Designing a minibinder against magnesium-dependent phosphatase-1

How does a small helical protein hold on to a surface made almost entirely of loops, where acidic side chains are mixed in with aromatic rings and threonines? The rings offer something to pack against, but every polar group the binder covers gives up water and needs a partner in return. That is the problem at this site on magnesium-dependent phosphatase-1 from Agaricomycetidae.

Target sequence: MSSRLPKLIAFDLDYTLWDFWIDTHITPPLTASPTSGALTDAYDTPIEFYPDVPAILHRLRDAGVVVAACSRTHAPTVAREALSLIQIPSKPGSDPATVKSAISYFGQLEIYPGSKSTHFKALHTATSLPYSEMLFFDDESRNREVESLGVTFSLVHSGLDQRTFERGLTEWRRRHLHEVVEDAEG

Starting binder, 69 residues: MSKVEKMREELEKYLDILKEEGKKNYKTLNLYNFIKKRFEKAKKDKEKREKVYKNLLEIIEKFFKKMAE

Predicted starting complex, target first:
Amino acid sequence: MSSRLPKLIAFDLDYTLWDFWIDTHITPPLTASPTSGALTDAYDTPIEFYPDVPAILHRLRDAGVVVAACSRTHAPTVAREALSLIQIPSKPGSDPATVKSAISYFGQLEIYPGSKSTHFKALHTATSLPYSEMLFFDDESRNREVESLGVTFSLVHSGLDQRTFERGLTEWRRRHLHEVVEDAEG
Amino acid sequence: MSKVEKMREELEKYLDILKEEGKKNYKTLNLYNFIKKRFEKAKKDKEKREKVYKNLLEIIEKFFKKMAE
């Protein structure tokens, strides 16, 4: 029960995985330090994930969960570039040479203006996964609209962290258990 | 008063506005925190601060345009 994961987990980018709006707070070019790997924009603005995000991405990759980005940004090219340049540290105790760019953790990218319902319809078409196997983390309550498709929405209050992630998993599991109970009644 | 100091004063006025509006709007609060953090760091860097102040003012202008849409 508690170990089952949705087949797809999608994340908004802005104020869900990182603490800015990529289209208004960040100004290209993006530059990685040759010595530290630290990523910054033209004005030395740091570009990095919230602290718990790398561990969550490692967990999802290890579990074979399809990871998706869903973003309404008006700067899709800059967002993809940031994902390609952010480095995910190796898991503790693993080979340091396995550091990979963040973008390699995302099996699906829906990064363009429009509704989140449009993004999820595209994910459904691209993966053939049912909406009920999709869990979505986003900082804006208006994006709960995806629930009309059958996607589970989990609100992110202060950036993604382990507690917020586990709460989303608990809610997704609760909805499926509830649905099973209702079917058995019939 | 220098151009840099005029921009600093303008940013301080915007920060007051964003702080007050941020009490009722999550996105405005996020912008306030972002601008405040960057502004305080820039004040300590005489070589870069004019460039950063100009950038922060542009971000605020784009934000208000985006919110009006």
């Amino acid at each position: 029960m508690s170990s089952r994961l949705p087949k797809l987990i999608a994340f908004d980018l802005d104020y869900t995985l990182w603490d800015f709006w990529i289209d208004t707070h960040i100004t290209p070019p993006l530059t990685a330090s040759p010595t530290s790997g630290a990523l910054t924009d033209a004005y030395d603005t740091p570009i990095e994930f919230y602290p718990d995000v790398p561990a969550i991405l490692h967990r999802l990759r290890d579990a074979g969960v399809v990871v998706a980005a869903c973003s309404r940004t008006h700067a899709p090219t800059v967002a993809r570039e940031a994902l390609s340049l952010i480095q995910i540290p190796s898991k503790p105790g693993s080979d340091p040479a396995t550091v990979k760019s963040a973008i390699s953790y995302f099996g699906q990218l829906e990064i363009y203006p429009g509704s989140k319902s449009t993004h999820f319809k595209a994910l459904h078409t691209a993966t053939s996964l049912p909406y009920s196997e999709m869990l979505f983390f986003d900082d804006e309550s208006r994006n709960r609209e995806v629930e009309s498709l059958g996607v589970t929405f989990s609100l992110v209050h202060s950036g993604l962290d382990q507690r917020t992630f586990e709460r989303g998993l608990t809610e997704w599991r609760r909805r499926h258990l509830h649905e099973v109970v209702e079917d058995a009644e019939g | 008063m220098s151009k840099v100091e005029k921009m600093r004063e303008e940013l301080e006025k915007y920060l007051d506005i964003l702080k007050e509006e941020g009490k009722k709007n999550y996105k405005t609060l996020n912008l306030y925190n972002f601008i405040k953090k960057r502004f305080e760091k820039a004040k300590k860097d005489k070589e870069k601060r004019e460039k950063v102040y100009k950038n922060l003012l542009e971000i605020i202008e784009k934000f208000f345009k985006k919110m009006a849409e």

All structures and binding effects here are computed, not measured. Target residues are always labelled as such, and the rest belong to the binder. Each variant is made from the working design, meaning the best so far, and compared with it.

The starting design docks through its second and third helices. From helix 2, Lys27 forms a salt bridge with target Glu140, Leu31 and Phe34 lean on target His25, and Arg38 reaches the loop around target Tyr43. From helix 3, Asn55 hydrogen-bonds to target Thr27, Phe63 rests on target Trp21, and Lys66 pairs with target Asp23.

Incorporating L31K is predicted to reduce affinity sharply. Leu31 lies against target His25, and with lysine there the binder has no reliable placement. A plausible reason is that a charged amine is costly to tuck against that ring.

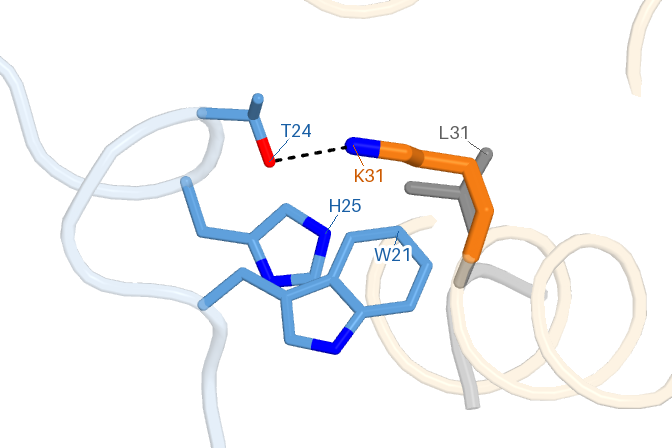
L31K near target Trp21, Thr24 and His25, with the old side chain gray, the new one orange and target residues blue. The close-ups each come from a single predicted structure, whose polar contacts are dashed; the text goes by what most predictions agree on, which may be fewer bonds.

For F34L with R38H, the computed call is weaker binding. Phe34 packs against target His25 and Thr45, while Arg38 hydrogen-bonds to target Thr45 and the backbone of target Tyr43. Both replacements have less reach, which may matter, but the variant's pose is uncertain and the two effects cannot be separated.

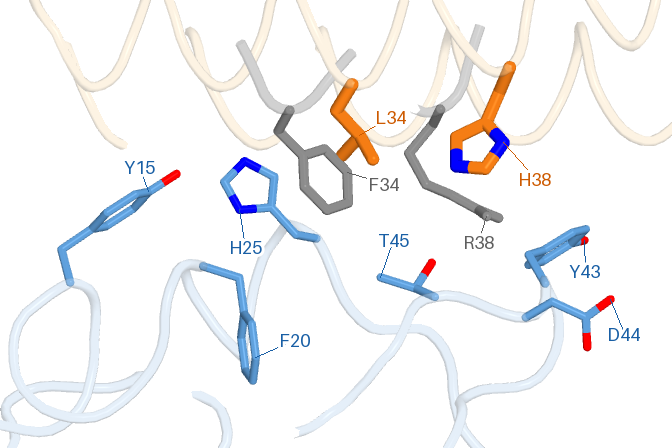
F34L and R38H among target Tyr15, Phe20, His25, Tyr43, Asp44 and Thr45.

The N30H and R38K mutations together boost predicted affinity. Asn30 packs against target Tyr15, and His30 extends that contact to target Trp21, as might suit a flat ring in an aromatic patch. Lys38 keeps the arginine's hydrogen bonds but not its packing against target Thr45, and Leu31 eases off target His25. Neither mutation can take sole credit, and both enter the working design.

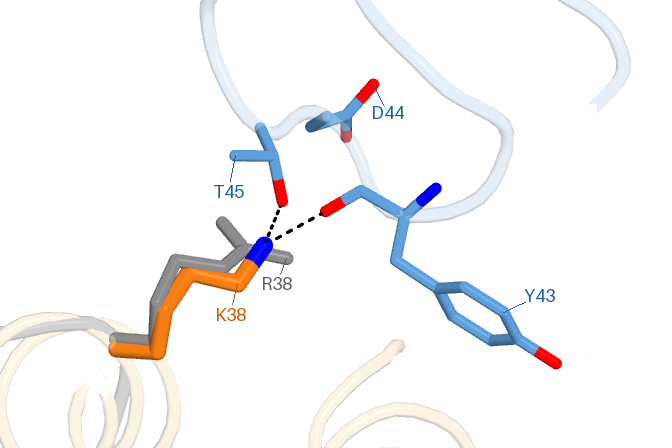
R38K beside target Tyr43, Asp44 and Thr45.

With K38Y, the direction of modelled binding is steeply downward. Lys38 donates hydrogen bonds to target Thr45 and the target Tyr43 backbone, whereas the tyrosine variant finds no convincing docking. Since arginine and lysine both make those bonds, this loop seems to suit a long, flexible, positive donor better than a stiff ring.

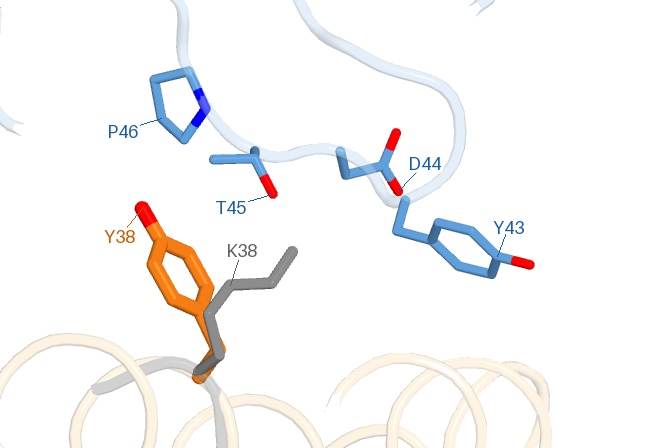
K38Y, laid onto the earlier design's pose, near target Tyr43, Asp44, Thr45 and Pro46.

The predicted grip of the F34N variant loosens greatly. The phenyl ring that covers target His25 and Thr45 becomes a small polar amide, and no dependable pose remains. This suggests that the middle of helix 2 needs hydrophobic bulk.

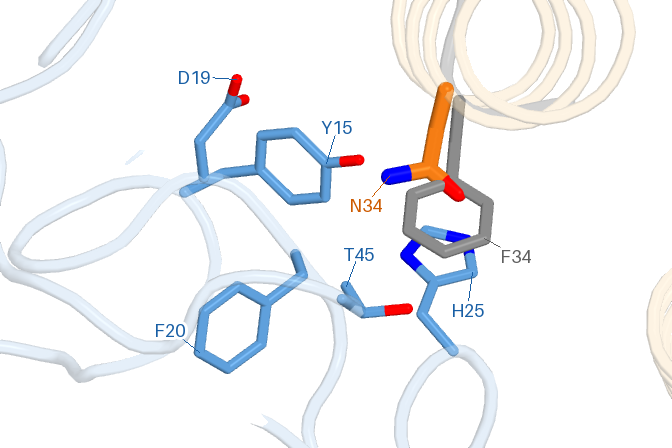
F34N, laid onto the earlier design's pose, with target Tyr15, Asp19, Phe20, His25 and Thr45.

K51R with F63Y probably makes no difference to binding, going by the prediction. Lys51 only grazes target Tyr43, while Arg51 packs against it and hydrogen-bonds to the backbone of target Ala42. Tyr63 sits on target Trp21 as the phenylalanine does. The added contacts bring no evident benefit, so neither mutation is kept.

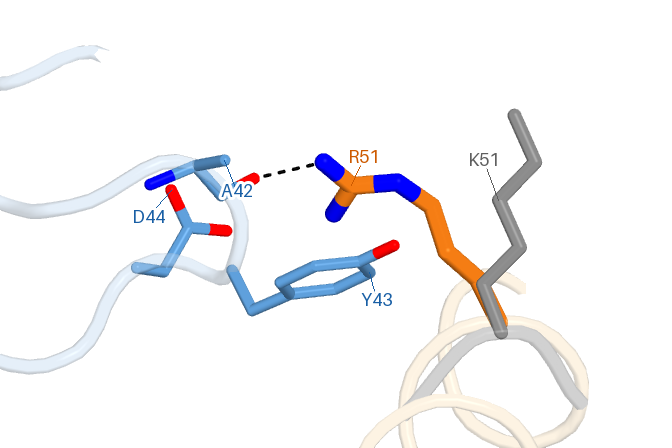
K51R beside target Ala42, Tyr43 and Asp44.

Incorporating Y26R and F34L is expected to boost affinity. Tyr26 packs against and hydrogen-bonds to target Glu140, but Arg26 merely brushes target Tyr15 and His157. Leu34 keeps contact with target His25 but no longer packs against target Thr45. Locally these look like losses, but the whole binder shifts. Lys27 moves away from the like charge of target Arg142, gains a salt bridge with target Asp139 and packs against target Tyr15. His30 gives up target Trp21 and hydrogen-bonds to target Tyr15, while Lys48 loses its salt bridge with target Asp44. The better electrostatic setting of Lys27 may explain the gain. Both mutations are carried forward.

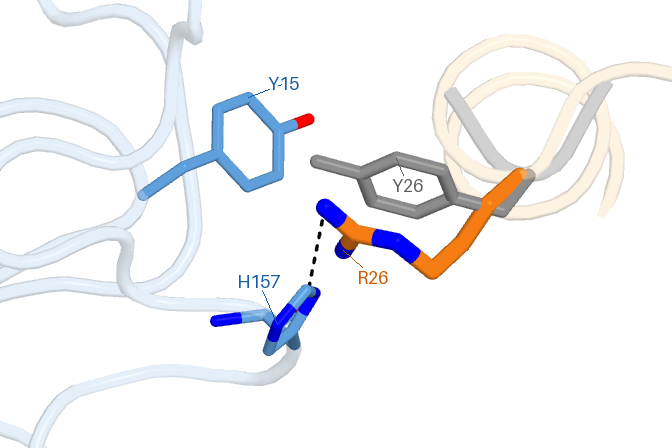
Y26R near target Tyr15 and His157, with the old binder laid onto the new pose.

For N55D, the computed verdict is much weaker binding. Asn55 hydrogen-bonds to target Thr27 and packs against target Tyr43, whereas Asp55 makes no lasting contact. Along the same helix, Val52 leaves target Tyr43 and Lys62 leaves target Thr24, although on helix 2 Arg26 gains a salt bridge with target Asp19. Aspartate has nearly the same shape as asparagine, so the likely trouble is the missing hydrogen-bond donor, the new negative charge, or both.

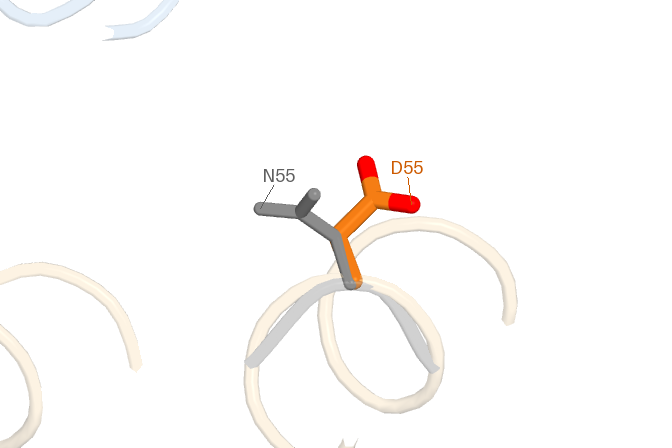
N55D, with the old binder laid onto the new pose and no target residue close enough to draw.

The L31I and E69L mutations together severely compromise modelled affinity. Ile31 packs against target His25, which Leu31 now only skims. At the binder's tail, Glu69 grazes target His74, while Leu69 lies against target Arg142. His30 gains contacts with target Asp19 and Phe20, but Lys38 loses its bond to the target Tyr43 backbone and Met67 leaves target Trp21. Those losses may outweigh the new packing, though neither mutation can be singled out.

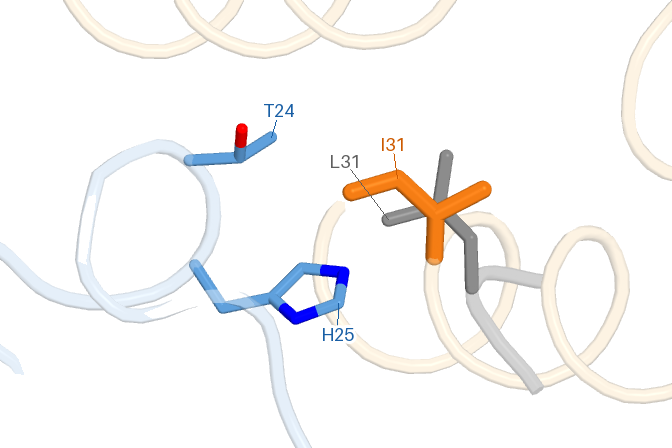
L31I beside target Thr24 and His25.

With R26I and F63T, predicted binding heads downward. Position 26 stays marginal, with Ile26 just reaching target His157 and Ser158. Thr63 exchanges the ring contact with target Trp21 for a hydrogen bond to target His25. Ile59 gains packing on target His25, but His30 loses its bond to target Tyr15 and Lys62 leaves target Thr24. Lost aromatic packing is a reasonable suspect, though it is not tested alone.

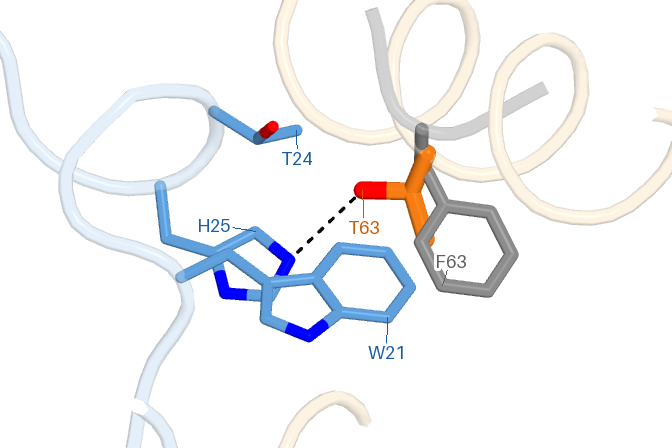
F63T near target Trp21, Thr24 and His25.

The computed grip of the variant with H30N and E58K loosens a great deal. Asn30 still hydrogen-bonds to target Tyr15 and adds a bond to the target Asp19 backbone, but lacks the histidine's packing against both. Lys38 again loses its backbone bond, and Met67 its contact with target Trp21. Position 58 makes no steady contact as either residue. That points toward the missing ring, although the charge reversal could act at a distance.

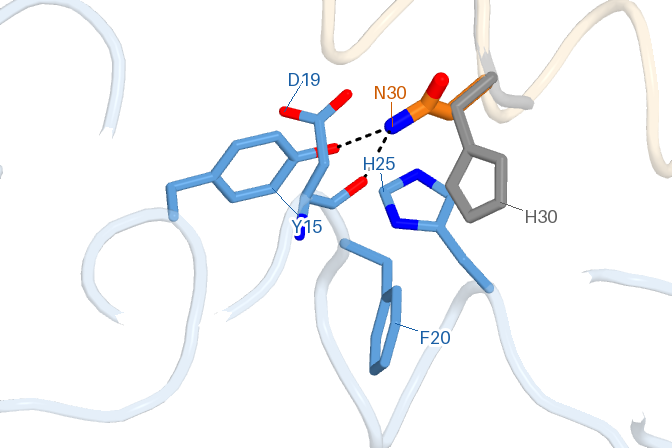
H30N among target Tyr15, Asp19, Phe20 and His25, with the old binder laid onto the new pose.

V52S with F63Y probably impairs binding badly, according to the prediction. Val52 packs against target Tyr43 and Phe63 against target Trp21, and the variant cannot be placed with confidence. Tyr63 appears in the earlier neutral pair, so suspicion falls on swapping valine's hydrophobic surface for a small hydroxyl, though the background differs.

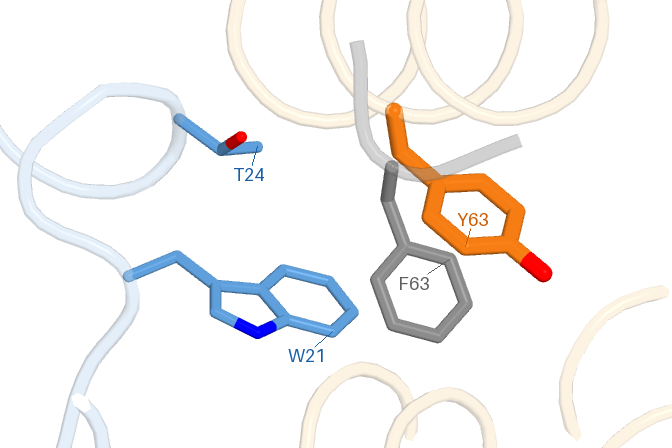
F63Y beside target Trp21 and Thr24.

Incorporating K51F and K62Q is predicted to reduce affinity heavily. Lys51 lightly touches target Tyr43, and Lys62 lies along target Thr24. Removing positive charges near an acidic surface could hurt, as could the bulky new ring, but without a trustworthy pose the contacts cannot settle it.

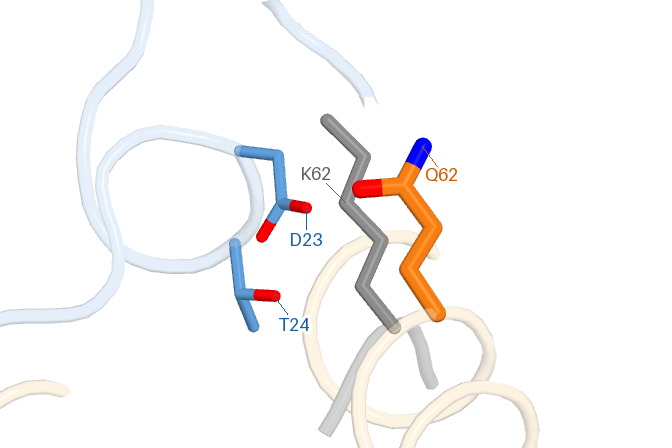
K62Q beside target Asp23 and Thr24.

For K37E with K51D, the computed call is improved binding. Position 37 has no steady target contact before or after. Asp51, however, both hydrogen-bonds to and packs against target Tyr43, which the lysine hardly meets. A short acceptor seems well matched to that tyrosine, although a contribution from Glu37 cannot be excluded. Both join the working design, so an acidic site does not simply reward more positive charge.

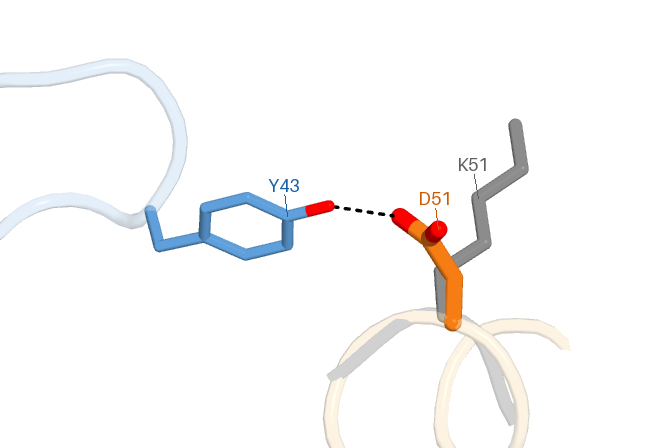
K51D beside target Tyr43.

The L34F mutation boosts predicted affinity and is kept. In this working design Leu34 has only glancing contact with target His25 and Thr45, and the restored phenylalanine packs against both. Lys27 also gains a salt bridge with target Glu140, His30 packs against target Tyr15 and Ile59 against target Thr24, while Met67 leaves target Trp21. The larger ring apparently fills the space better, which suggests that leucine was a passenger when it arrived with Y26R.

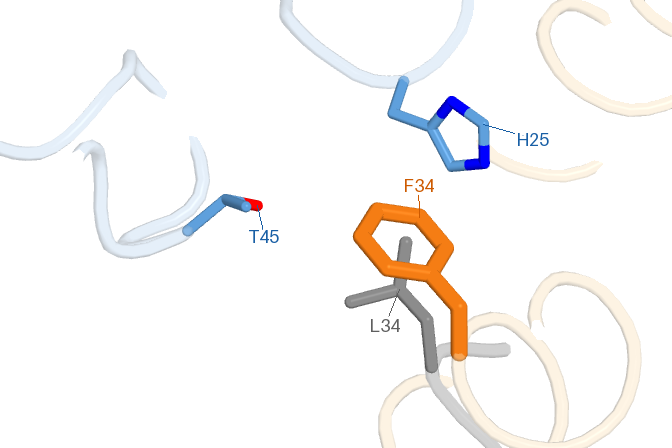
L34F beside target His25 and Thr45.

With K66M, modelled binding turns sharply downward. Lys66 lies against target Trp21 and forms a salt bridge with target Asp23, whereas Met66 only brushes target Asp23, Thr24 and His74. On helix 2, Arg26 takes over target Asp139 from Lys27, which ends up near target Arg142 again, and His30 loses its bond to target Tyr15. Methionine offers similar length without charge, so the salt bridge may help hold the whole binder in register.

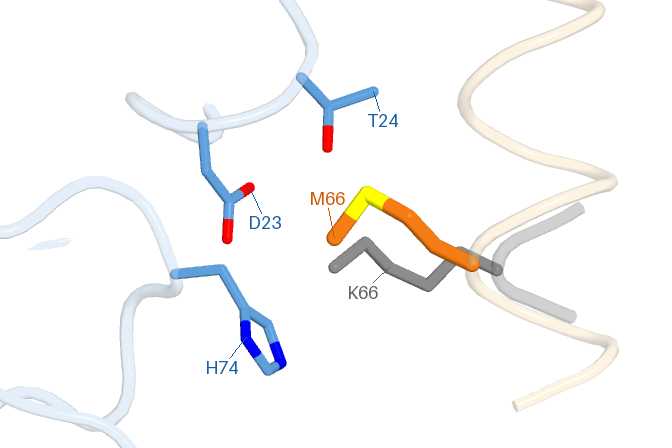
K66M near target Asp23, Thr24 and His74, with the old binder laid onto the new pose.

The best design overall is the one obtained with L34F. It differs from the start by Y26R, N30H, K37E, R38K and K51D, has a confidently modelled interface, and is predicted to bind far better than the starting design.

Final sequence: MSKVEKMREELEKYLDILKEEGKKNRKTLHLYNFIKEKFEKAKKDKEKREDVYKNLLEIIEKFFKKMAE

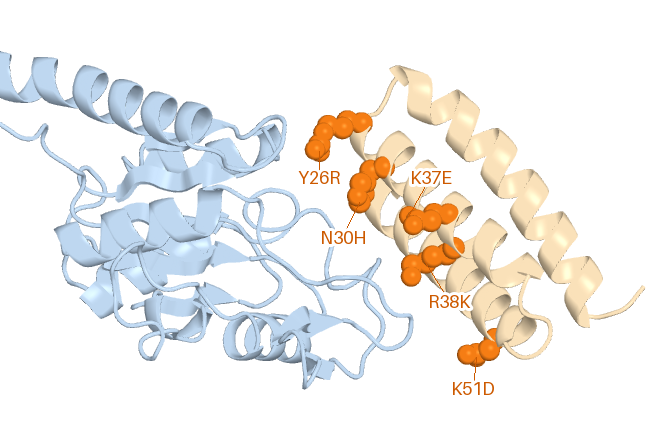
The whole final complex, with the target pale blue, the binder pale orange and side chains that differ from the start as orange spheres.

On helix 2, the predictions favor a phenyl ring at 34 over target His25 and Thr45, and a flexible positive donor at 38 for target Thr45 and the target Tyr43 backbone. The favored pose puts Lys27 between target Asp139 and Glu140, clear of target Arg142. Histidine at 30 offers both packing and hydrogen bonds to target Tyr15 and Asp19, though its support comes from paired mutations.

On helix 3, they favor a neutral amide at 55 for target Thr27 and a lysine at 66 for target Asp23 and Trp21. Paired mutations also point to Asp51 and a hydrophobic Val52 around target Tyr43, and an aromatic ring at 63 on target Trp21, while Ile59 and Lys62 cover target Thr24.

The clearest things to avoid, as predicted, are lysine at 31, a small polar residue at 34, tyrosine at 38, a carboxylate at 55 and loss of the charge at 66. Across the site, the predictions favor side chains that cover the target's rings and charges that have a specific partner.